Side-chain changes in a nanobody designed against a DUF448 domain-containing protein

The starting design is a nanobody (VHH) modelled with its CDR2 and CDR3 loops against a helix of the target, a DUF448 domain-containing protein from a Candidatus Rokubacteria bacterium. Every structure and outcome described here is a computational prediction, not a measurement. Numbering is sequential along each chain and follows no antibody scheme.

Target sequence: MKREPRRTCLGCRRARPKQTLVRLVRGRDGVVVTDSRGVVGGRGAWVCPDDPCLARALSRARLTHAFRRPCEASAELAVVVRAVARRGVGAPPCEVSL

Starting nanobody sequence: QVQLVESGGGLVQAGGSLRLSCVVSGSVSSNNHMGWYRQAPGKQRELVAAIVLGDITDYVDSVKGRFTISKDNAKKTVYLQMNSLKPEDTADYFCNLFNVYSSRGRVWGQGTQVTVSS

The two are predicted to dock like this:
């Protein structure tokens, strides 16, 4: 029986099964984004998609500490993290069109 | 060049309803999401509702169950249906395109005022 990989949530600081968390990465311009497909190399941070964890995790100070570099995050990042969790890791992206 | 034009605001009594529209002109990237924001006098602009990742909607807790965001791709329009309005919903309402992969390229409309009288 395989052990489930675990990661520490940046918000609550507890180890959780990796599949219950959303991975964050720092992009080239310093903006923190989701890595829902798990394909971006480099340092990642992990967060529960729960409001208390998101409020704690997505602060500039906590992100900067986690990535060891200056970080920016849009005000909408929490919304996208929750959406990624609802769609499921590895699910194909829905087309966004207008 | 992308432009956003909000409409549908006005004066309404508490308990009433309004539907806001946001017409999008120009080309919109698949990496953009749409949100409705509001700003009361002396307050910071806050996200109220969003459509992200195609069709996933999300709302701030104070409007859940009362407000509904939707879109019509053929009309290039995003709507905010606001029901059971309260005086605390009084604000300028703005639609916005946002992209969580870049801090740049955010586009705002002029806004539409909603006033809810008690």
């Amino acid at each position: 029986m395989k052990r489930e990989p675990r990661r520490t949530c940046l918000g609550c600081r507890r180890a959780r099964p990796k599949q219950t968390l959303v991975r964050l990465v720092r992009g080239r311009d310093g903006v923190v984004v989701t890595d829902s497909r798990g394909v971006v190399g480099g340092r990642g941070a992990w967060v529960c998609p729960d409001d208390p964890c998101l409020a704690r995790a997505l602060s500039r100070a906590r992100l900067t500490h986690a990535f060891r570099r200056p970080c920016e995050a849009s005000a909408e990042l929490a919304v996208v993290v929750r959406a990624v969790a609802r769609r499921g890791v590895g699910a194909p992206p829905c087309e966004v069109s207008l | 060049q992308v432009q956003l034009v909000e409409s549908g605001g006005g004066l309404v009594q508490a308990g009433g309803s309004l539907r806001l529209s946001c017409v999008v002109s120009g080309s919109v990237s698949s990496n953009n999401h749409m949100g409705w924001y509001r700003q009361a006098p002396g307050k910071q602009r806050e996200l109220v509702a969003a459509i992200v990742l195609g069709d996933i909607t999300d709302y701030v807790d104070s409007v859940k169950g009362r407000f509904t965001i939707s879109k019509d791709n053929a009309k290039k329009t995003v709507y905010l249906q606001m029901n059971s309005l309260k005086p605390e919903d009084t604000a300028d309402y703005f639609c916005n395109l946002f992209n969580v992969y870049s801090s740049r390229g955010r586009v705002w409309g002029q806004g539409t005022q909603v006033t809810v009288s008690s």

The target helix presents hydrophobic Val79, Val80, Ala83 and Val84, which meet the binder's Asp58, Val100, Ile56 and Leu53. Its charged residues also have partners: Glu76 pairs with binder Tyr37 and Arg106, and Arg82 and Arg86 with binder Asp58. Away from the helix, binder Tyr101 rests on the target's strand residue Val33, while binder Met34, Lys71 and Asn73 meet Leu98 at the end of the target's C-terminal tail. Each trial alters the incumbent, the best design so far, and is compared with it.

Trial 1 puts tyrosine in place of Gly54 in the binder's CDR2, and predicted binding is reduced. The glycine only grazes target Cys94, Glu95 and Val96. The variant cannot be placed with confidence, so any explanation is tentative, but a rigid aromatic ring may be hard to fit beside the tail.

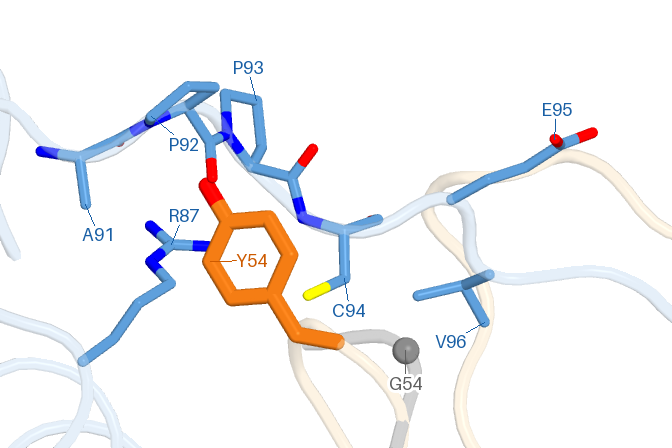
Tyrosine in place of Gly54, laid onto the earlier pose near target Cys94, Glu95 and Val96, with the old residue gray, the new one orange and the target's residues blue. The close-ups each come from a single predicted structure, whose polar contacts are dashed; only those that persist from model to model count as bonds in the text.

Trial 2, isoleucine in place of Tyr101 in CDR3, is predicted to be helpful. The tyrosine rests on target Val33, whereas isoleucine only brushes Val31 and Val33. Elsewhere, binder Val24 takes over from Asn73 against target Leu98. These contacts do not readily explain the gain. The variant becomes the incumbent.

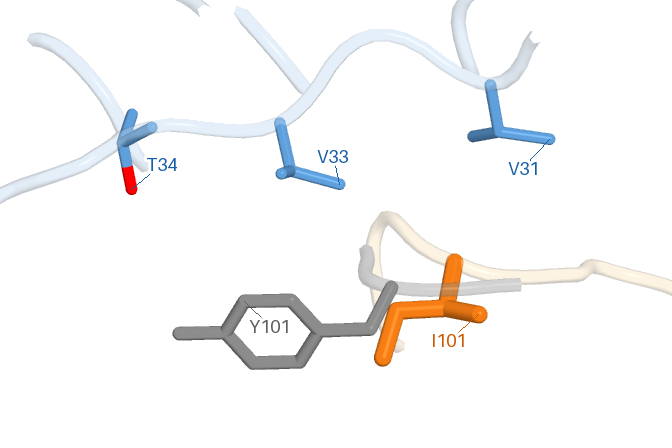
Isoleucine in place of Tyr101, with target Val31, Val33 and Thr34.

With threonine in place of Val28 in CDR1, trial 3 leaves predicted binding essentially unchanged. Valine makes marginal contact with target Leu98 and threonine has no persistent partner, so little appears to be at stake. The incumbent stands.

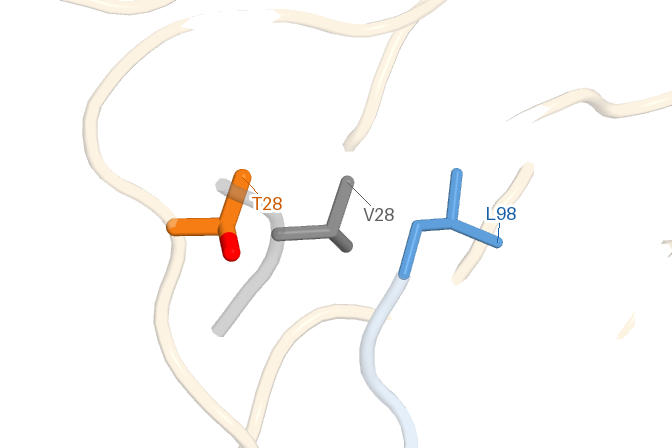
Threonine in place of Val28, with target Leu98.

Trial 4 introduces lysine in place of Thr57 in CDR2, a change predicted to be harmless. Both residues hydrogen-bond to target Arg86 through their backbone, which probably makes the side chain unimportant. The change is not kept.

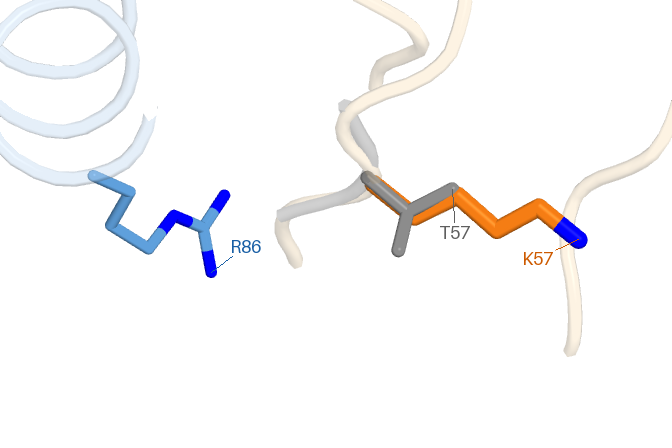
Lysine in place of Thr57, with target Arg86.

In trial 5, phenylalanine in place of Ser103 in CDR3 is expected to enhance affinity. Serine has no lasting contact, but the ring lies against target Val31, Ala73 and Ser74, between the strand and the approach to the helix. Binder Arg104 also gains a salt bridge to target Glu72, while binder Val24 leaves Leu98. Covering a largely nonpolar patch is the likely benefit, and Phe103 joins Ile101 in the incumbent.

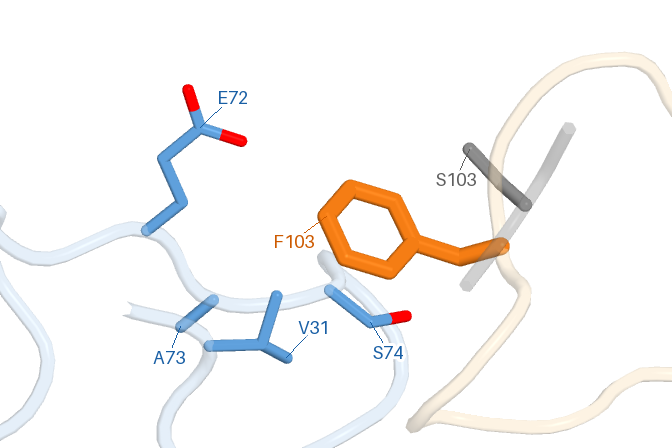
Phenylalanine in place of Ser103, with target Val31, Glu72, Ala73 and Ser74.

Trial 6 places tyrosine at the site of Val52 in CDR2 and is predicted to be severely harmful. Valine sits directly on target Val80 and Ala83, and with tyrosine no reliable binding arrangement emerges. The helix face probably leaves too little room for a large ring. Valine stays.

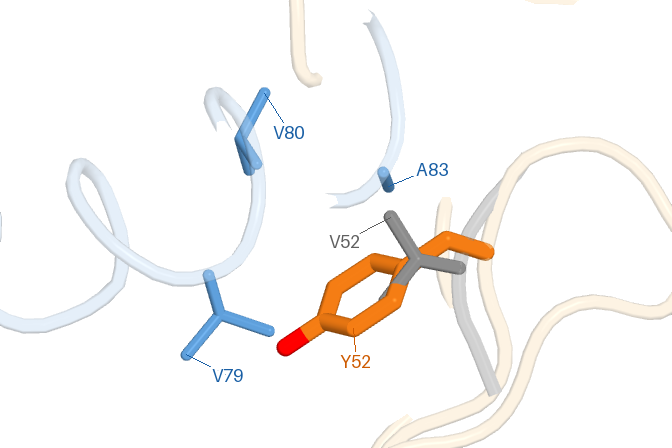
Tyrosine in place of Val52, with target Val79, Val80 and Ala83.

Trial 7 has glutamate in place of Asp58 in CDR2, with no appreciable effect on predicted binding. In the incumbent, aspartate touches target Val79 and forms a salt bridge with Arg82. The longer glutamate keeps these, leans on Arg82 and also pairs with Arg86. Either acid seems adequate, and aspartate is retained.

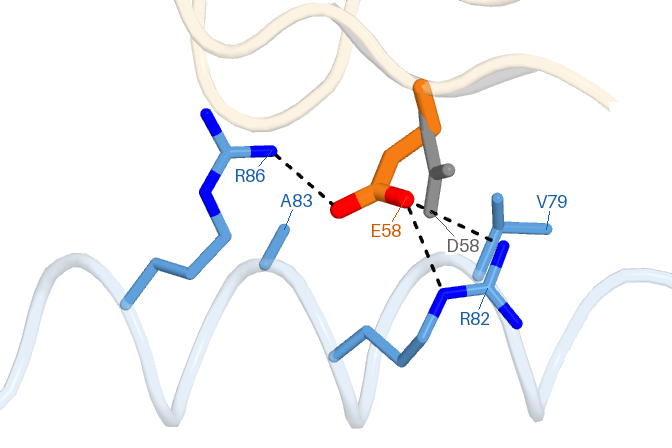
Glutamate in place of Asp58, with target Val79, Arg82 and Arg86.

Asparagine in place of Gly105 in CDR3, the change in trial 8, is predicted to be harmless. Neither residue engages the target consistently, which fits the neutral result. The incumbent keeps its glycine.

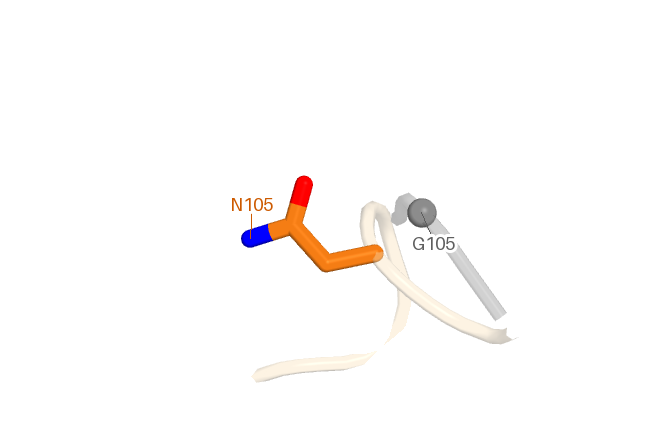
Asparagine in place of Gly105, with no target residue close enough to be drawn.

Trial 9 puts tryptophan in place of Asp58 and is expected to reduce affinity. Tryptophan still touches target Val79 but cannot form the salt bridge to Arg82. The binder shifts, bringing its Phe98 against target Val80. Since glutamate is tolerated here, the lost charge is a plausible cause, though bulk may contribute. The change is discarded.

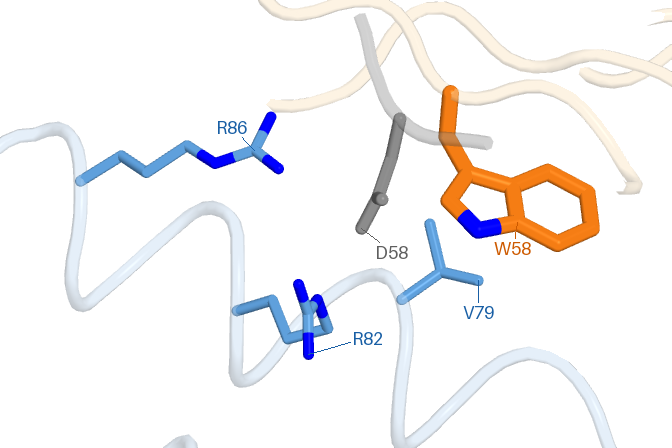
Tryptophan in place of Asp58, with target Val79, Arg82 and Arg86.

Trial 10 combines phenylalanine in place of His33 and leucine in place of Met34, both in CDR1, with lysine in place of Thr57. Predicted binding is improved. Histidine only skims target Val80, whereas phenylalanine covers Glu76, Val79 and Val80. Leucine reaches target Leu98, which methionine no longer contacts steadily in the incumbent, and lysine preserves the backbone bond to Arg86.

The binder also repositions. Its Ser30 and Asn73 gain hydrogen bonds to the tail at Ser97 and Val96, and Asn73 returns to Leu98. Binder Val52 leaves target Val80, Phe103 leaves Val31, and Arg104 loses Glu72. Lysine alone is neutral in trial 4, so the added nonpolar contact from CDR1 is the likelier source of the gain, although neither CDR1 change is isolated. All three are carried forward.

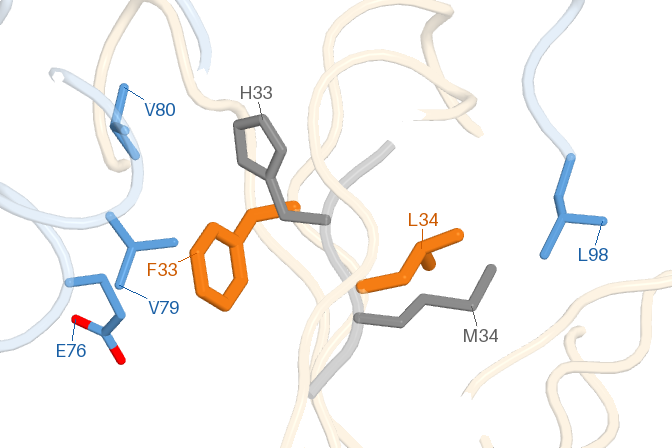
Phenylalanine in place of His33 and leucine in place of Met34, with target Glu76, Val79, Val80 and Leu98.

Trial 11 restores histidine in place of Phe33 and adds tyrosine in place of Asp55 and tryptophan in place of Ile56 in CDR2. Predicted binding is about the same. Histidine keeps target Glu76 but gives up Val79 and Val80. Aspartate's salt bridge to target Arg87 disappears, as does its proximity to the like-charged Glu95. Tyrosine instead lies along Ala83, Arg86 and Arg87 and hydrogen-bonds to the Ala83 backbone. Tryptophan, like isoleucine, covers Ala83 and Arg86, but trades Arg87 for Arg82. Gains and losses may cancel, and the incumbent stands.

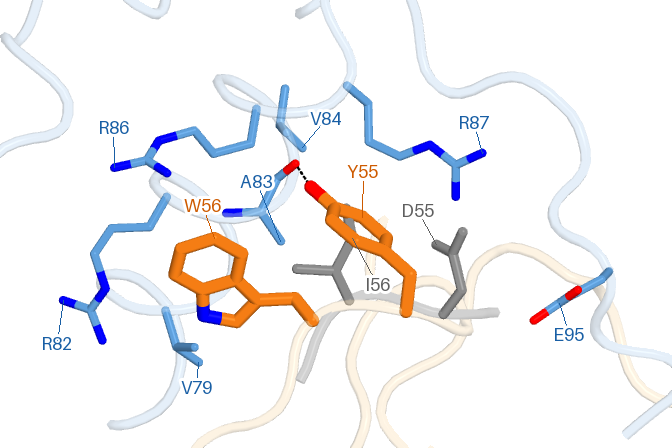
Tyrosine in place of Asp55 and tryptophan in place of Ile56, with target Arg82, Ala83, Arg86, Arg87 and Glu95.

In trial 12, threonine in place of Asp55 accompanies serine in place of both Phe103 and Arg104. The set is expected to reduce affinity sharply. In the incumbent, Phe103 nestles among target Val33, Ser74, Leu77 and Val80, and Arg104 pairs with target Asp29. Ser103 offers only a hydrogen bond to Asp29, while Ser104 and Thr55 have no stable partners, so the Arg87 salt bridge goes too. Trial 5 suggests that losing the ring matters, but the cost cannot be divided among the changes. None is kept.

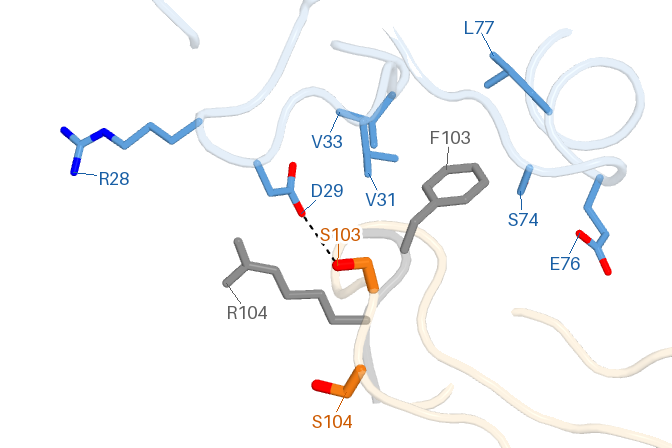
Serine in place of Phe103 and Arg104, with target Asp29, Val33, Ser74 and Leu77.

Trial 13 brings threonine in place of Ser30, arginine in place of Gly54 and serine in place of Asp55, which together are predicted to be harmless. Threonine loses the backbone hydrogen bond to target Ser97, and binder Asn73 lets go of the tail. Arginine lies against target Glu95, which glycine only grazes, and serine holds Arg87 by a hydrogen bond instead of a salt bridge. Position 54 can therefore accept a long, flexible side chain, at least in this combination. The incumbent remains.

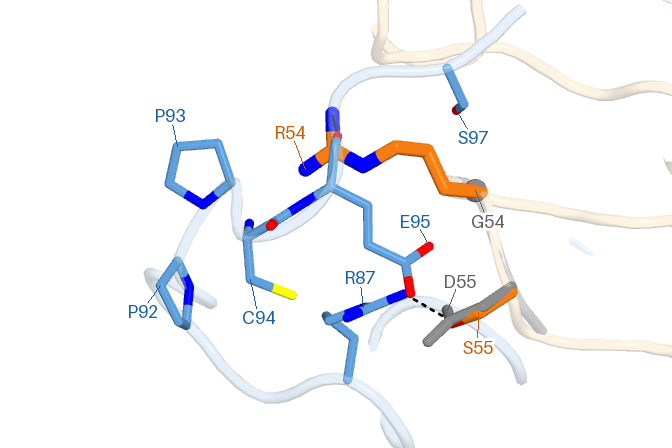
Arginine in place of Gly54 and serine in place of Asp55, with target Arg87, Glu95 and Ser97.

Trial 14, phenylalanine in place of Asn31 in CDR1, is predicted to be harmful. Asparagine has no regular partner, and phenylalanine adds only a hydrogen bond from its backbone to that of target Val96. Binder Lys71 and Asn73 make new contacts with the tail, but Ser30 loses its bond to Ser97, and both Leu53 and Asp55 lose their polar links to target Arg87. The rearrangement apparently costs more than it returns, and asparagine stays.

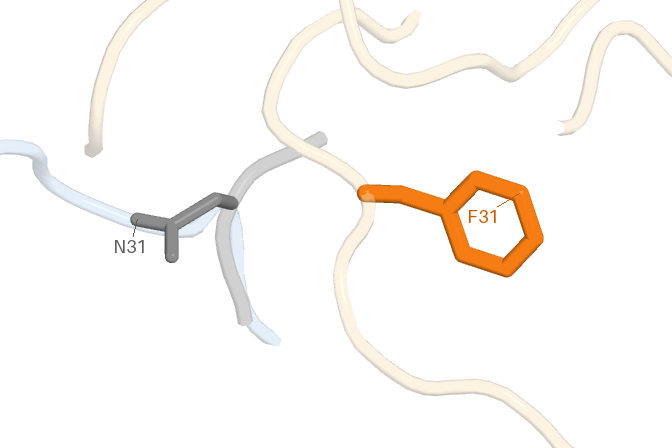
Phenylalanine in place of Asn31, with the old binder laid onto the new pose and no target residue close enough to be drawn.

With arginine in place of Phe103 in trial 15, predicted binding is reduced. Arginine touches target Val31 and Val33 and forms a salt bridge with Asp29, but abandons Ser74, Leu77 and Val80. Binder Arg104 loses its own bridge to Asp29, so one ion pair merely replaces another. The binder shifts, and its Ser30 and Asn73 lose their hydrogen bonds to the tail. As with serine, a polar side chain appears to serve this patch less well than the ring, which is retained.

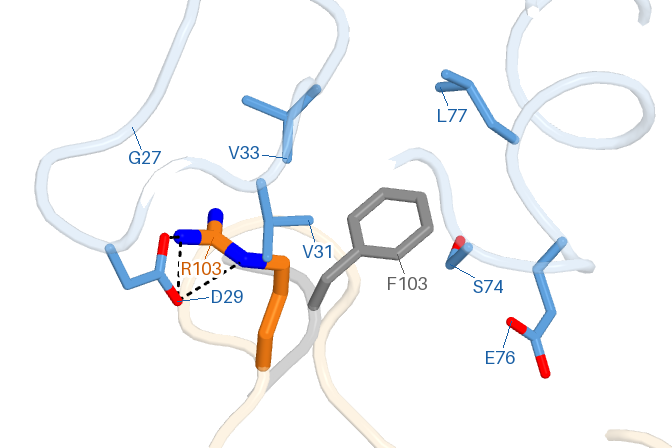
Arginine in place of Phe103, with target Asp29, Val31, Val33, Ser74 and Leu77.

Trial 16 combines proline in place of Ser29 in CDR1, glutamine in place of Asp58 and methionine in place of Phe98 in CDR3, and is expected to reduce affinity. Proline loses serine's slight contact with target Ser97. Glutamine keeps Val79 but turns the Arg82 salt bridge into a hydrogen bond, and methionine rests on Glu76 as phenylalanine does. Binder Ser30 and Phe33 also lose target Ser97 and Val79, respectively, despite new contacts elsewhere. The missing charge echoes trial 9, but no single change can be blamed, and none is adopted.

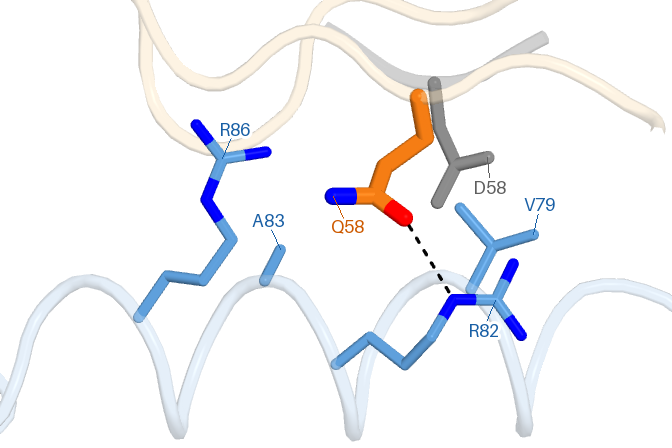
Glutamine in place of Asp58, with target Val79, Arg82 and Arg86.

The best design overall is the one from trial 10, which differs from the start by Phe33, Leu34, Lys57, Ile101 and Phe103. Its predicted binding is greatly improved over the starting design, and its interface is modelled with moderate confidence.

Final nanobody sequence: QVQLVESGGGLVQAGGSLRLSCVVSGSVSSNNFLGWYRQAPGKQRELVAAIVLGDIKDYVDSVKGRFTISKDNAKKTVYLQMNSLKPEDTADYFCNLFNVISFRGRVWGQGTQVTVSS

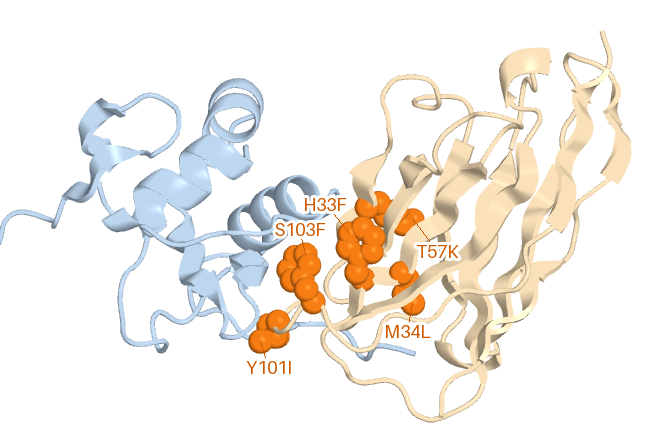
The whole final complex, with the target pale blue, the binder pale orange and the side chains that differ from the start as orange spheres.

The predictions favor a binder that covers the nonpolar face of the target helix and the adjoining strand. The clearest preference is for phenylalanine at binder position 103, against target Val33, Leu77 and Val80. Compact Val52, together with Leu53, Ile56 and Val100, covers the helix from Val80 to Arg87. Phe33 over the helix and Leu34 against target Leu98 are favored as part of a set, and isoleucine is preferred to tyrosine at 101 for reasons that remain unclear.

Around this core, the models favor an acid at binder position 58 facing target Arg82, and retain Tyr37 and Arg106 at target Glu76 and Arg104 at target Asp29. Binder positions 28, 57 and 105 tolerate the alternatives tried, and Asp55 is replaceable in some combinations. The predictions argue against tyrosine at 52 above all, and also against tyrosine at 54, phenylalanine at 31, tryptophan at 58, and serine or arginine at 103.